A helical minibinder against a Clostridium glutaredoxin

The starting design was a 63-residue minibinder that laid its second and third helices against a glutaredoxin from Clostridium. Its poses, and every ranking of its binding given here, were computer predictions and not measurements.

Target sequence: MKIYGSNVCPSTLKAIEELKEKNISFDYRDFCQDIKALKEFVAIRDENSLFDDVKDEKRIGIPCFILDNGVITLDKNRAIEESMKNR

Starting binder sequence: SFEAANAQFKEFLKKQGLSEKELEMALKIFEMRYNNFGGVEEQKDLDILMEATVDLARQVVNQ

Predicted structure:
Amino acid sequence: MKIYGSNVCPSTLKAIEELKEKNISFDYRDFCQDIKALKEFVAIRDENSLFDDVKDEKRIGIPCFILDNGVITLDKNRAIEESMKNR
Amino acid sequence: SFEAANAQFKEFLKKQGLSEKELEMALKIFEMRYNNFGGVEEQKDLDILMEATVDLARQVVNQ
């Protein structure tokens, strides 16, 4: 699982802690620390209609989860459920 | 330089219609991100940073 987020976002930090508690493997990409991560996330955000409502509300759309099967979701509980299914 | 980029960001912020809380958060996030990136040389990258910083600030304040 790949996660795009920022350490200034409480929702991102909470998601990371919950994944650690459940022993779910992830690759965390912080786009406040790495401009490459920011460019990657913006490209994903621009290519996916999943973010249409987020853009309309002028929000960034994090934490963003990319599952091992390629599914992209903003729903932490779905990301956790899907990852636990494949154990 | 940070001073030049920050001045440009402040002008950008005037156009965004942000609350005082959102403005304060955006300025904090921008300085942090600019310093973490080791500066921003290209205008296209600075534009990306400015737009993303506003959207992030809105989400953080209204979360």
């Amino acid at each position: 699982m790949k996660i795009y987020g920022s350490n200034v976002c409480p929702s991102t930090l909470k998601a990371i802690e919950e994944l650690k508690e459940k022993n779910i493997s992830f690759d965390y990409r912080d786009f406040c620390q790495d401009i490459k991560a920011l460019k990657e996330f913006v490209a994903i955000r621009d290519e996916n209609s999943l973010f249409d409502d987020v853009k309309d509300e002028k929000r960034i759309g994090i934490p963003c989860f990319i599952l091992d099967n390629g599914v992209i979701t903003l729903d932490k509980n779905r990301a956790i459920e899907e990852s636990m299914k494949n154990r | 330089s940070f001073e030049a980029a920050n001045a440009q960001f402040k002008e950008f912020l005037k156009k965004q219609g942000l609350s005082e809380k959102e403005l304060e958060m955006a300025l904090k996030i921008f300085e942090m991100r600019y310093n973490n990136f080791g500066g921003v040389e290209e205008q296209k990258d600075l534009d990306i940073l400015m737009e993303a910083t506003v959207d992030l600030a809105r989400q953080v304040v209204n979360q």

From the binder's second helix, M32 rested on the target's V8 and C32, while R33 and N36 hydrogen bonded to the target backbone at F31 and C32, respectively. The binder's F37 lay across the target's Q33, D34, I35 and L38. From the third helix, I48 and A52 met the target's L38, L56 and V60 met its V8, and D45 and D55 formed salt bridges with its K39 and R45. The binder's Q59 hydrogen bonded to the backbone of the target loop I60, G61 and I62. This design was the first reference, and edits are given in the binder's numbering.

The first round, D45F/L49V/L56N, ranked lower than the reference, and the variant could not be placed reliably on the target. All three positions lay in the third helix. The edits removed the charge that paired with the target's K39, shortened a leucine that had grazed its L38, and put a polar amide where leucine had met its S6, V8 and I60. Their separate effects were unknown, and none was kept.

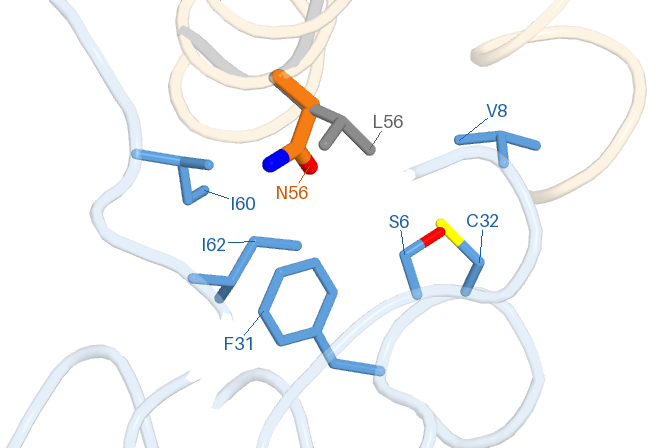
L56N is laid onto the earlier design's pose near the target's S6, V8, F31 and I60, with the old side chain gray, the new one orange and target residues blue. These views use one predicted model apiece and draw its polar contacts as dashes; the description keeps to bonds found in a majority of the models.

With N6E/I29L/R33M, the design ranked far higher and became the reference. Position 6, in the first helix, had no lasting contact with the target before or after. In the second helix, L29 settled against the target's V8, which isoleucine had only brushed. M33 gave up arginine's backbone hydrogen bond and its contact with the target's L38, but stayed against F31 and C32. Uncharged, greasy side chains plausibly suited this nonpolar patch, although no one edit could be given the credit.

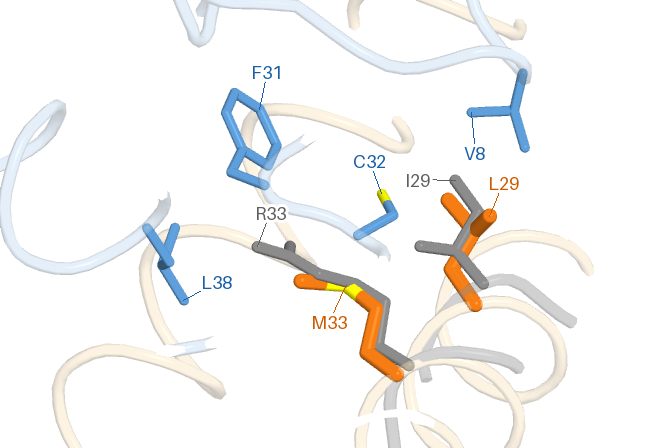
R33M and I29L are shown with the target's V8, F31, C32 and L38.

D55A ranked higher still and was carried forward, giving a reference of N6E/I29L/R33M/D55A. The aspartate in the third helix had formed a salt bridge with the target's R45 and touched its K58, R59 and I60. Alanine kept only the contact with I60, which the binder's neighboring L56 lost. The contacts alone did not explain the gain. Alanine favors helices and avoids the cost of stripping water from a carboxylate, which may have outweighed the ion pair.

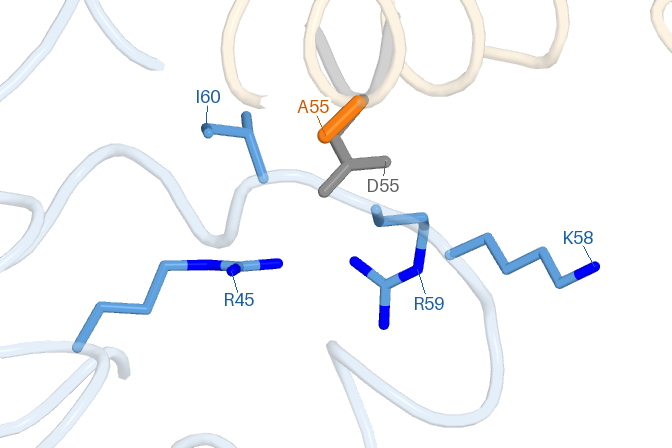
D55A is shown with the target's R45, K58, R59 and I60.

The next round tried F37Y, which ranked about level with the reference and was not adopted. Tyrosine kept the ring's contacts with the target's Q33, D34, I35 and L38, and added a hydrogen bond to the backbone of F31. The new bond perhaps only repaid the hydroxyl for the water it had to shed.

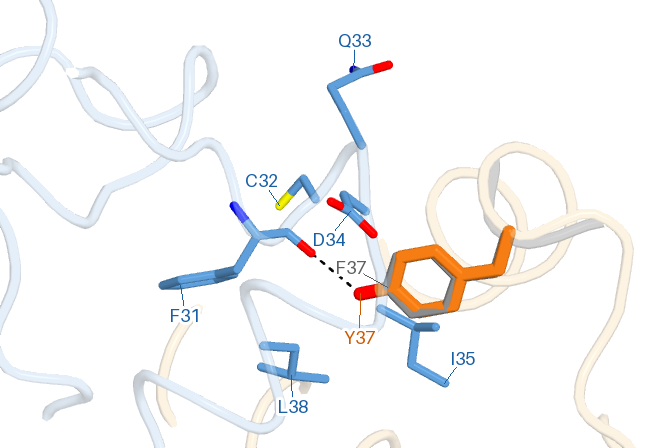
F37Y is shown with the target's F31 through I35 and L38.

N36F ranked far lower. Phenylalanine still touched the target's Q33, but the asparagine's hydrogen bond to the backbone of C32 was gone. This second-helix position seemed to need a compact polar group to satisfy the target's main chain, something a bulky hydrocarbon ring could not supply.

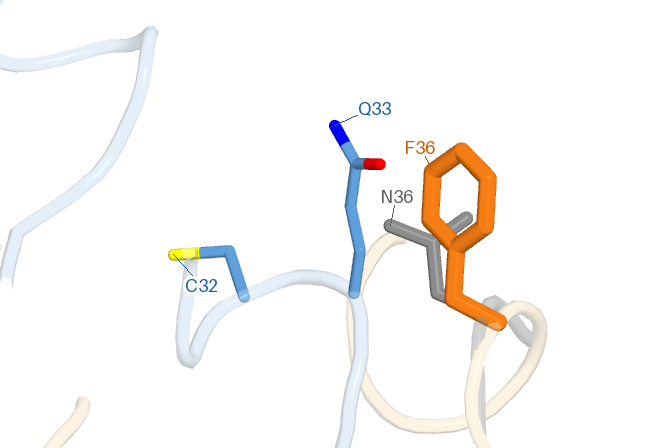
N36F is shown with the target's C32 and Q33.

The edit I48K also sent the design far down the ranking. In the reference, this third-helix isoleucine sat against the target's L38 and V42, whereas lysine only skimmed L38 and K39. The binder's A52 and N36 lost their contacts with the target's L38 and Q33, though L56 gained some elsewhere. A positive charge was probably a poor match for a hydrophobic helix face with a lysine of its own nearby.

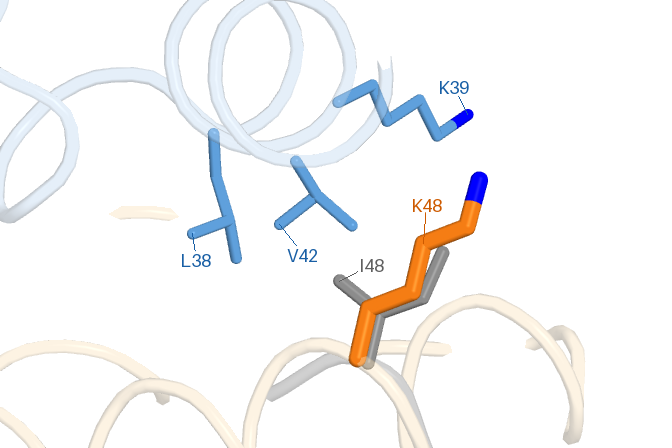
I48K is shown with the target's L38, K39 and V42.

For M33L, the ranking was lower. Methionine had reached both F31 and C32 of the target, and leucine reached only C32. Since both side chains are nonpolar, the likely difference was shape, with the longer, unbranched methionine better able to extend to F31.

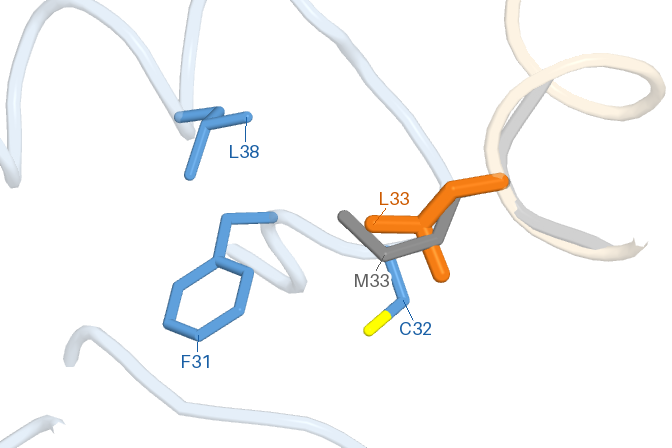
M33L is shown with the target's F31, C32 and L38.

F37K ranked far below the reference. Lysine made only glancing contact with the target's Q33, D34 and I35 and none with L38, while the binder's M32 came away from the target's V8 and its D45 from I35. A thin, charged chain apparently could not replace the broad face of the ring, even with the target's acidic D34 close by.

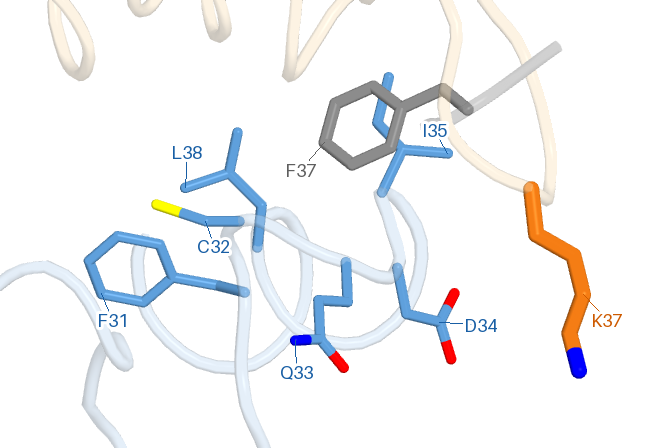
F37K is shown with the target's F31 through I35 and L38.

At the same position, F37M ranked lower. Methionine held on to the target's D34, I35 and L38 but missed Q33, and the binder's L56 picked up a contact with the target's S6. Taken with the tyrosine and lysine results, this suggested that hydrophobic bulk did part of the work and a flat aromatic ring did it more fully.

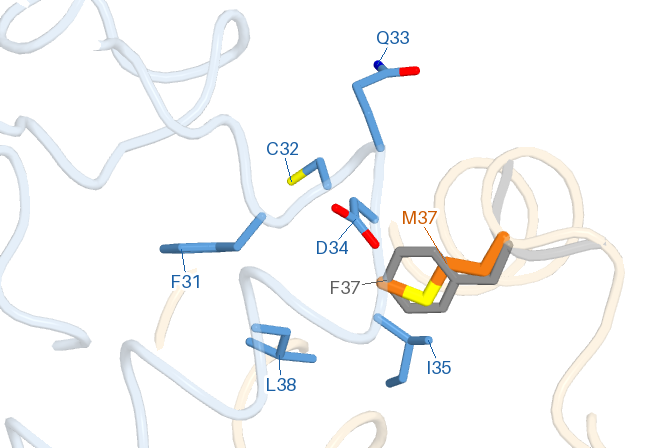
F37M is shown with the target's F31 through I35 and L38.

The combination F37D/Q59P/V60I ranked far lower and yielded no dependable model of the complex. Aspartate replaced the ring with a negative charge near the target's D34. Proline removed the amide that had bonded to the target's I60, G61 and I62, and could also have disrupted the third helix. Isoleucine added bulk where valine had met the target's V8. The damage could not be divided among them.

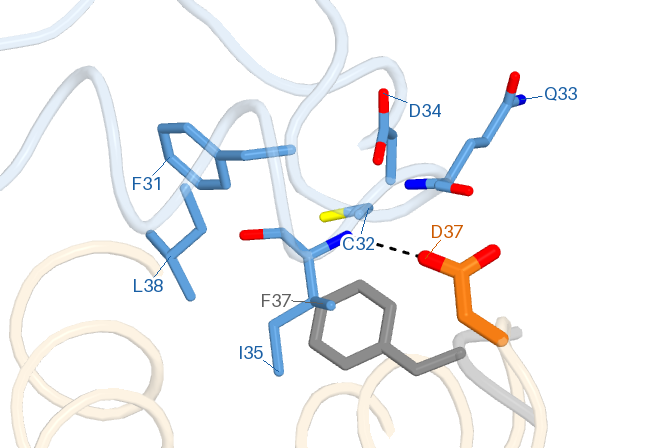
F37D is shown with the target's F31 through I35 and L38.

A round with N36T/F37Y/L56V came out lower in the ranking. Threonine touched the target's Q33 but lacked the bond to the C32 backbone. Tyrosine again bonded to the backbone of the target's F31, this time without reaching L38. Valine kept the target's F31 and traded V8 for I60, and the binder's M32 also lost V8. Because F37Y alone had been neutral, the other two edits were the likelier causes, singly or in combination.

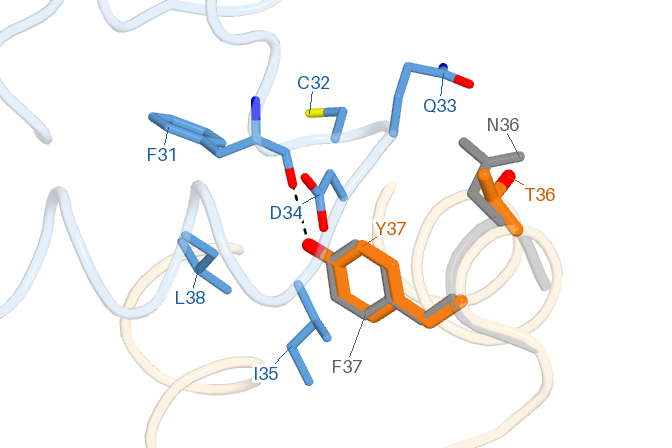
F37Y and N36T are shown with the target's F31 through I35 and L38.

F37L/A55F/L56I ranked far lower, and its position on the target was uncertain. The edits removed the aromatic ring from the second helix, put a large ring where alanine had met the target's I60, and moved the branch point of the side chain facing its V8 and F31. All the new residues were hydrophobic, so the result suggested that size and shape mattered as well as greasiness.

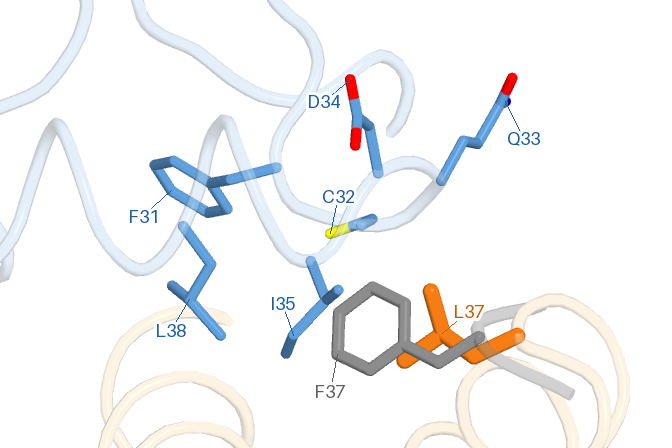
F37L is shown with the target's F31 through I35 and L38.

On its own, V60A ranked lower. Valine, late in the third helix, had leaned on the target's V8, and alanine found no stable partner. The binder's adjacent Q59 also lost its side-on contact with the target's I60 and its hydrogen bonds to G61 and I62. Valine may therefore have steadied the end of the helix, holding the glutamine against the loop.

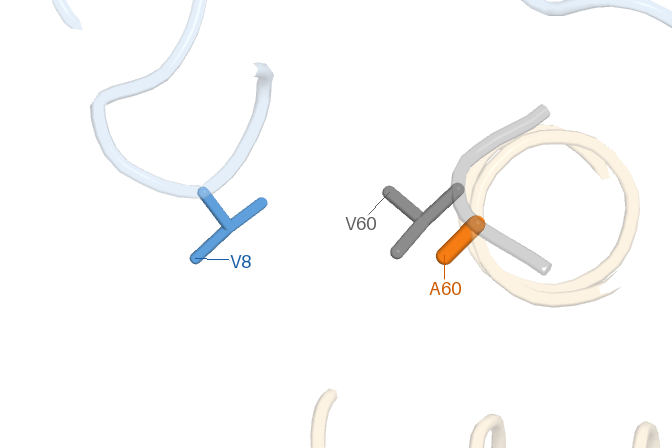
V60A is shown with the target's V8.

The ranking fell far with L29K/F37H/A52T. Lysine still lay against the target's V8. Histidine bonded to the backbone of the target's F31 and kept D34, I35 and L38, but not Q33, while threonine touched F31 as well as L38. Elsewhere, the binder's D45 lost close contact with the target's I35 and K39, and its I48 with V42. Each edit brought polarity to a largely nonpolar surface, a possible shared cause of the fall.

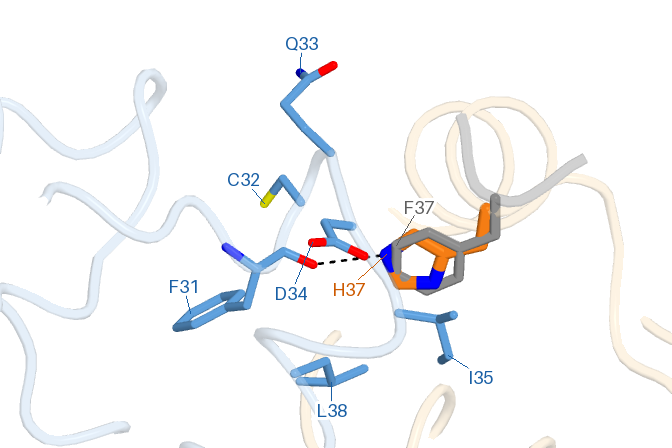
F37H is shown with the target's F31 through I35 and L38.

R58K ranked lower than the reference. The binder's third-helix arginine had lain against the target's K58, with the positive charges close together. The new lysine kept that contact without the close approach of charges, which might have been expected to help. The contacts offered no explanation for the decline.

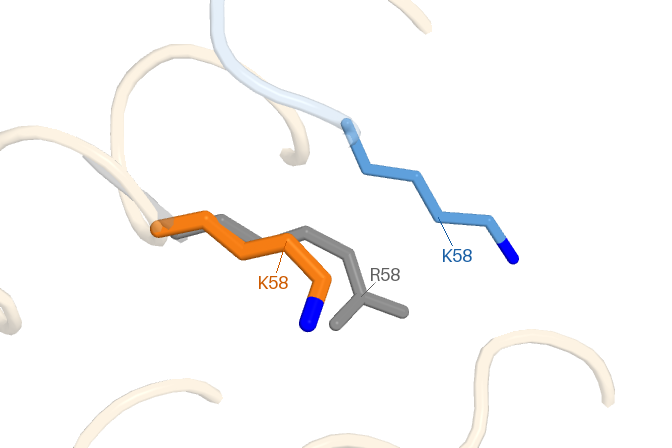
The binder's R58K is shown with the target's K58.

N36M/F37Y/D45P ranked far lower and left the binding mode unresolved. Methionine could not reproduce asparagine's bond to the target's C32 backbone. Proline removed the salt bridge to the target's K39 and may have distorted the third helix. As tyrosine had been tolerated alone, suspicion fell on these two edits, without distinguishing between them.

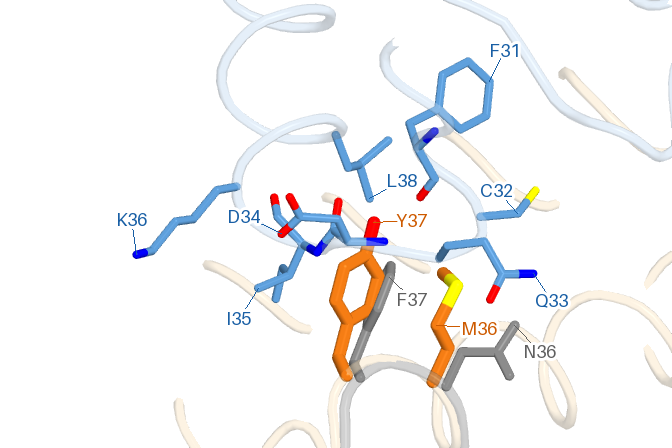
F37Y and N36M are laid onto the earlier design's pose, with the target's F31 through K36 and L38.

The variant M33K/F37W/R58K ranked far lower, with no trustworthy placement on the target. Lysine put a charge where methionine had met the target's F31 and C32, and tryptophan enlarged the ring that had lain across its Q33, D34, I35 and L38. R58K had already ranked lower alone. The steeper fall implied a further cost from one or both of the other edits.

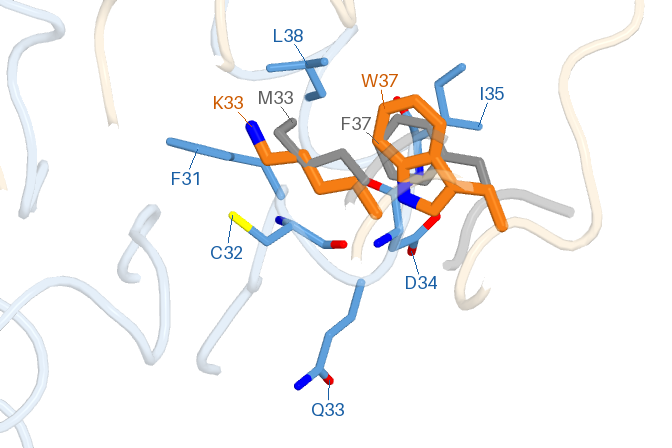
F37W and M33K are shown with the target's F31 through I35 and L38.

The best design overall was N6E/I29L/R33M/D55A, which ranked far higher than the start and had a confidently predicted interface.

Final binder sequence: SFEAAEAQFKEFLKKQGLSEKELEMALKLFEMMYNNFGGVEEQKDLDILMEATVALARQVVNQ

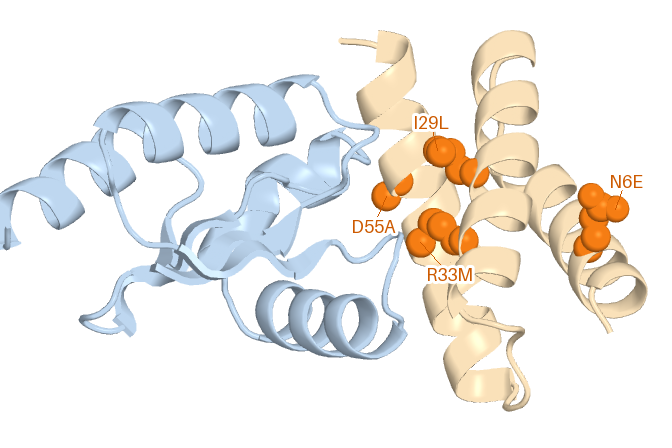
The whole final complex is shown with the target pale blue, the binder pale orange and the side chains that differ from the start as orange spheres.

Against this target, the predictions favored well-fitted nonpolar side chains over two neighboring patches. The target's V8, F31 and C32 were covered by the binder's L29, M32, M33, L56 and V60, with methionine preferred to leucine at 33 and valine to alanine at 60. The target's I35, L38 and V42 were covered by phenylalanine or tyrosine at binder position 37, isoleucine at 48 and alanine at 52.

The favored design also kept the binder's N36 and Q59 bonded to the target backbone and its D45 paired with the target's K39, although positions 45 and 59 were changed only alongside others. Alanine was preferred to aspartate at binder position 55, and arginine to lysine at 58. The predictions argued against lysine at 37 or 48, against losing the ring at 37 or the amide at 36, and, less certainly, against proline in the third helix. An extra hydrogen bond or salt bridge did not by itself improve predicted binding.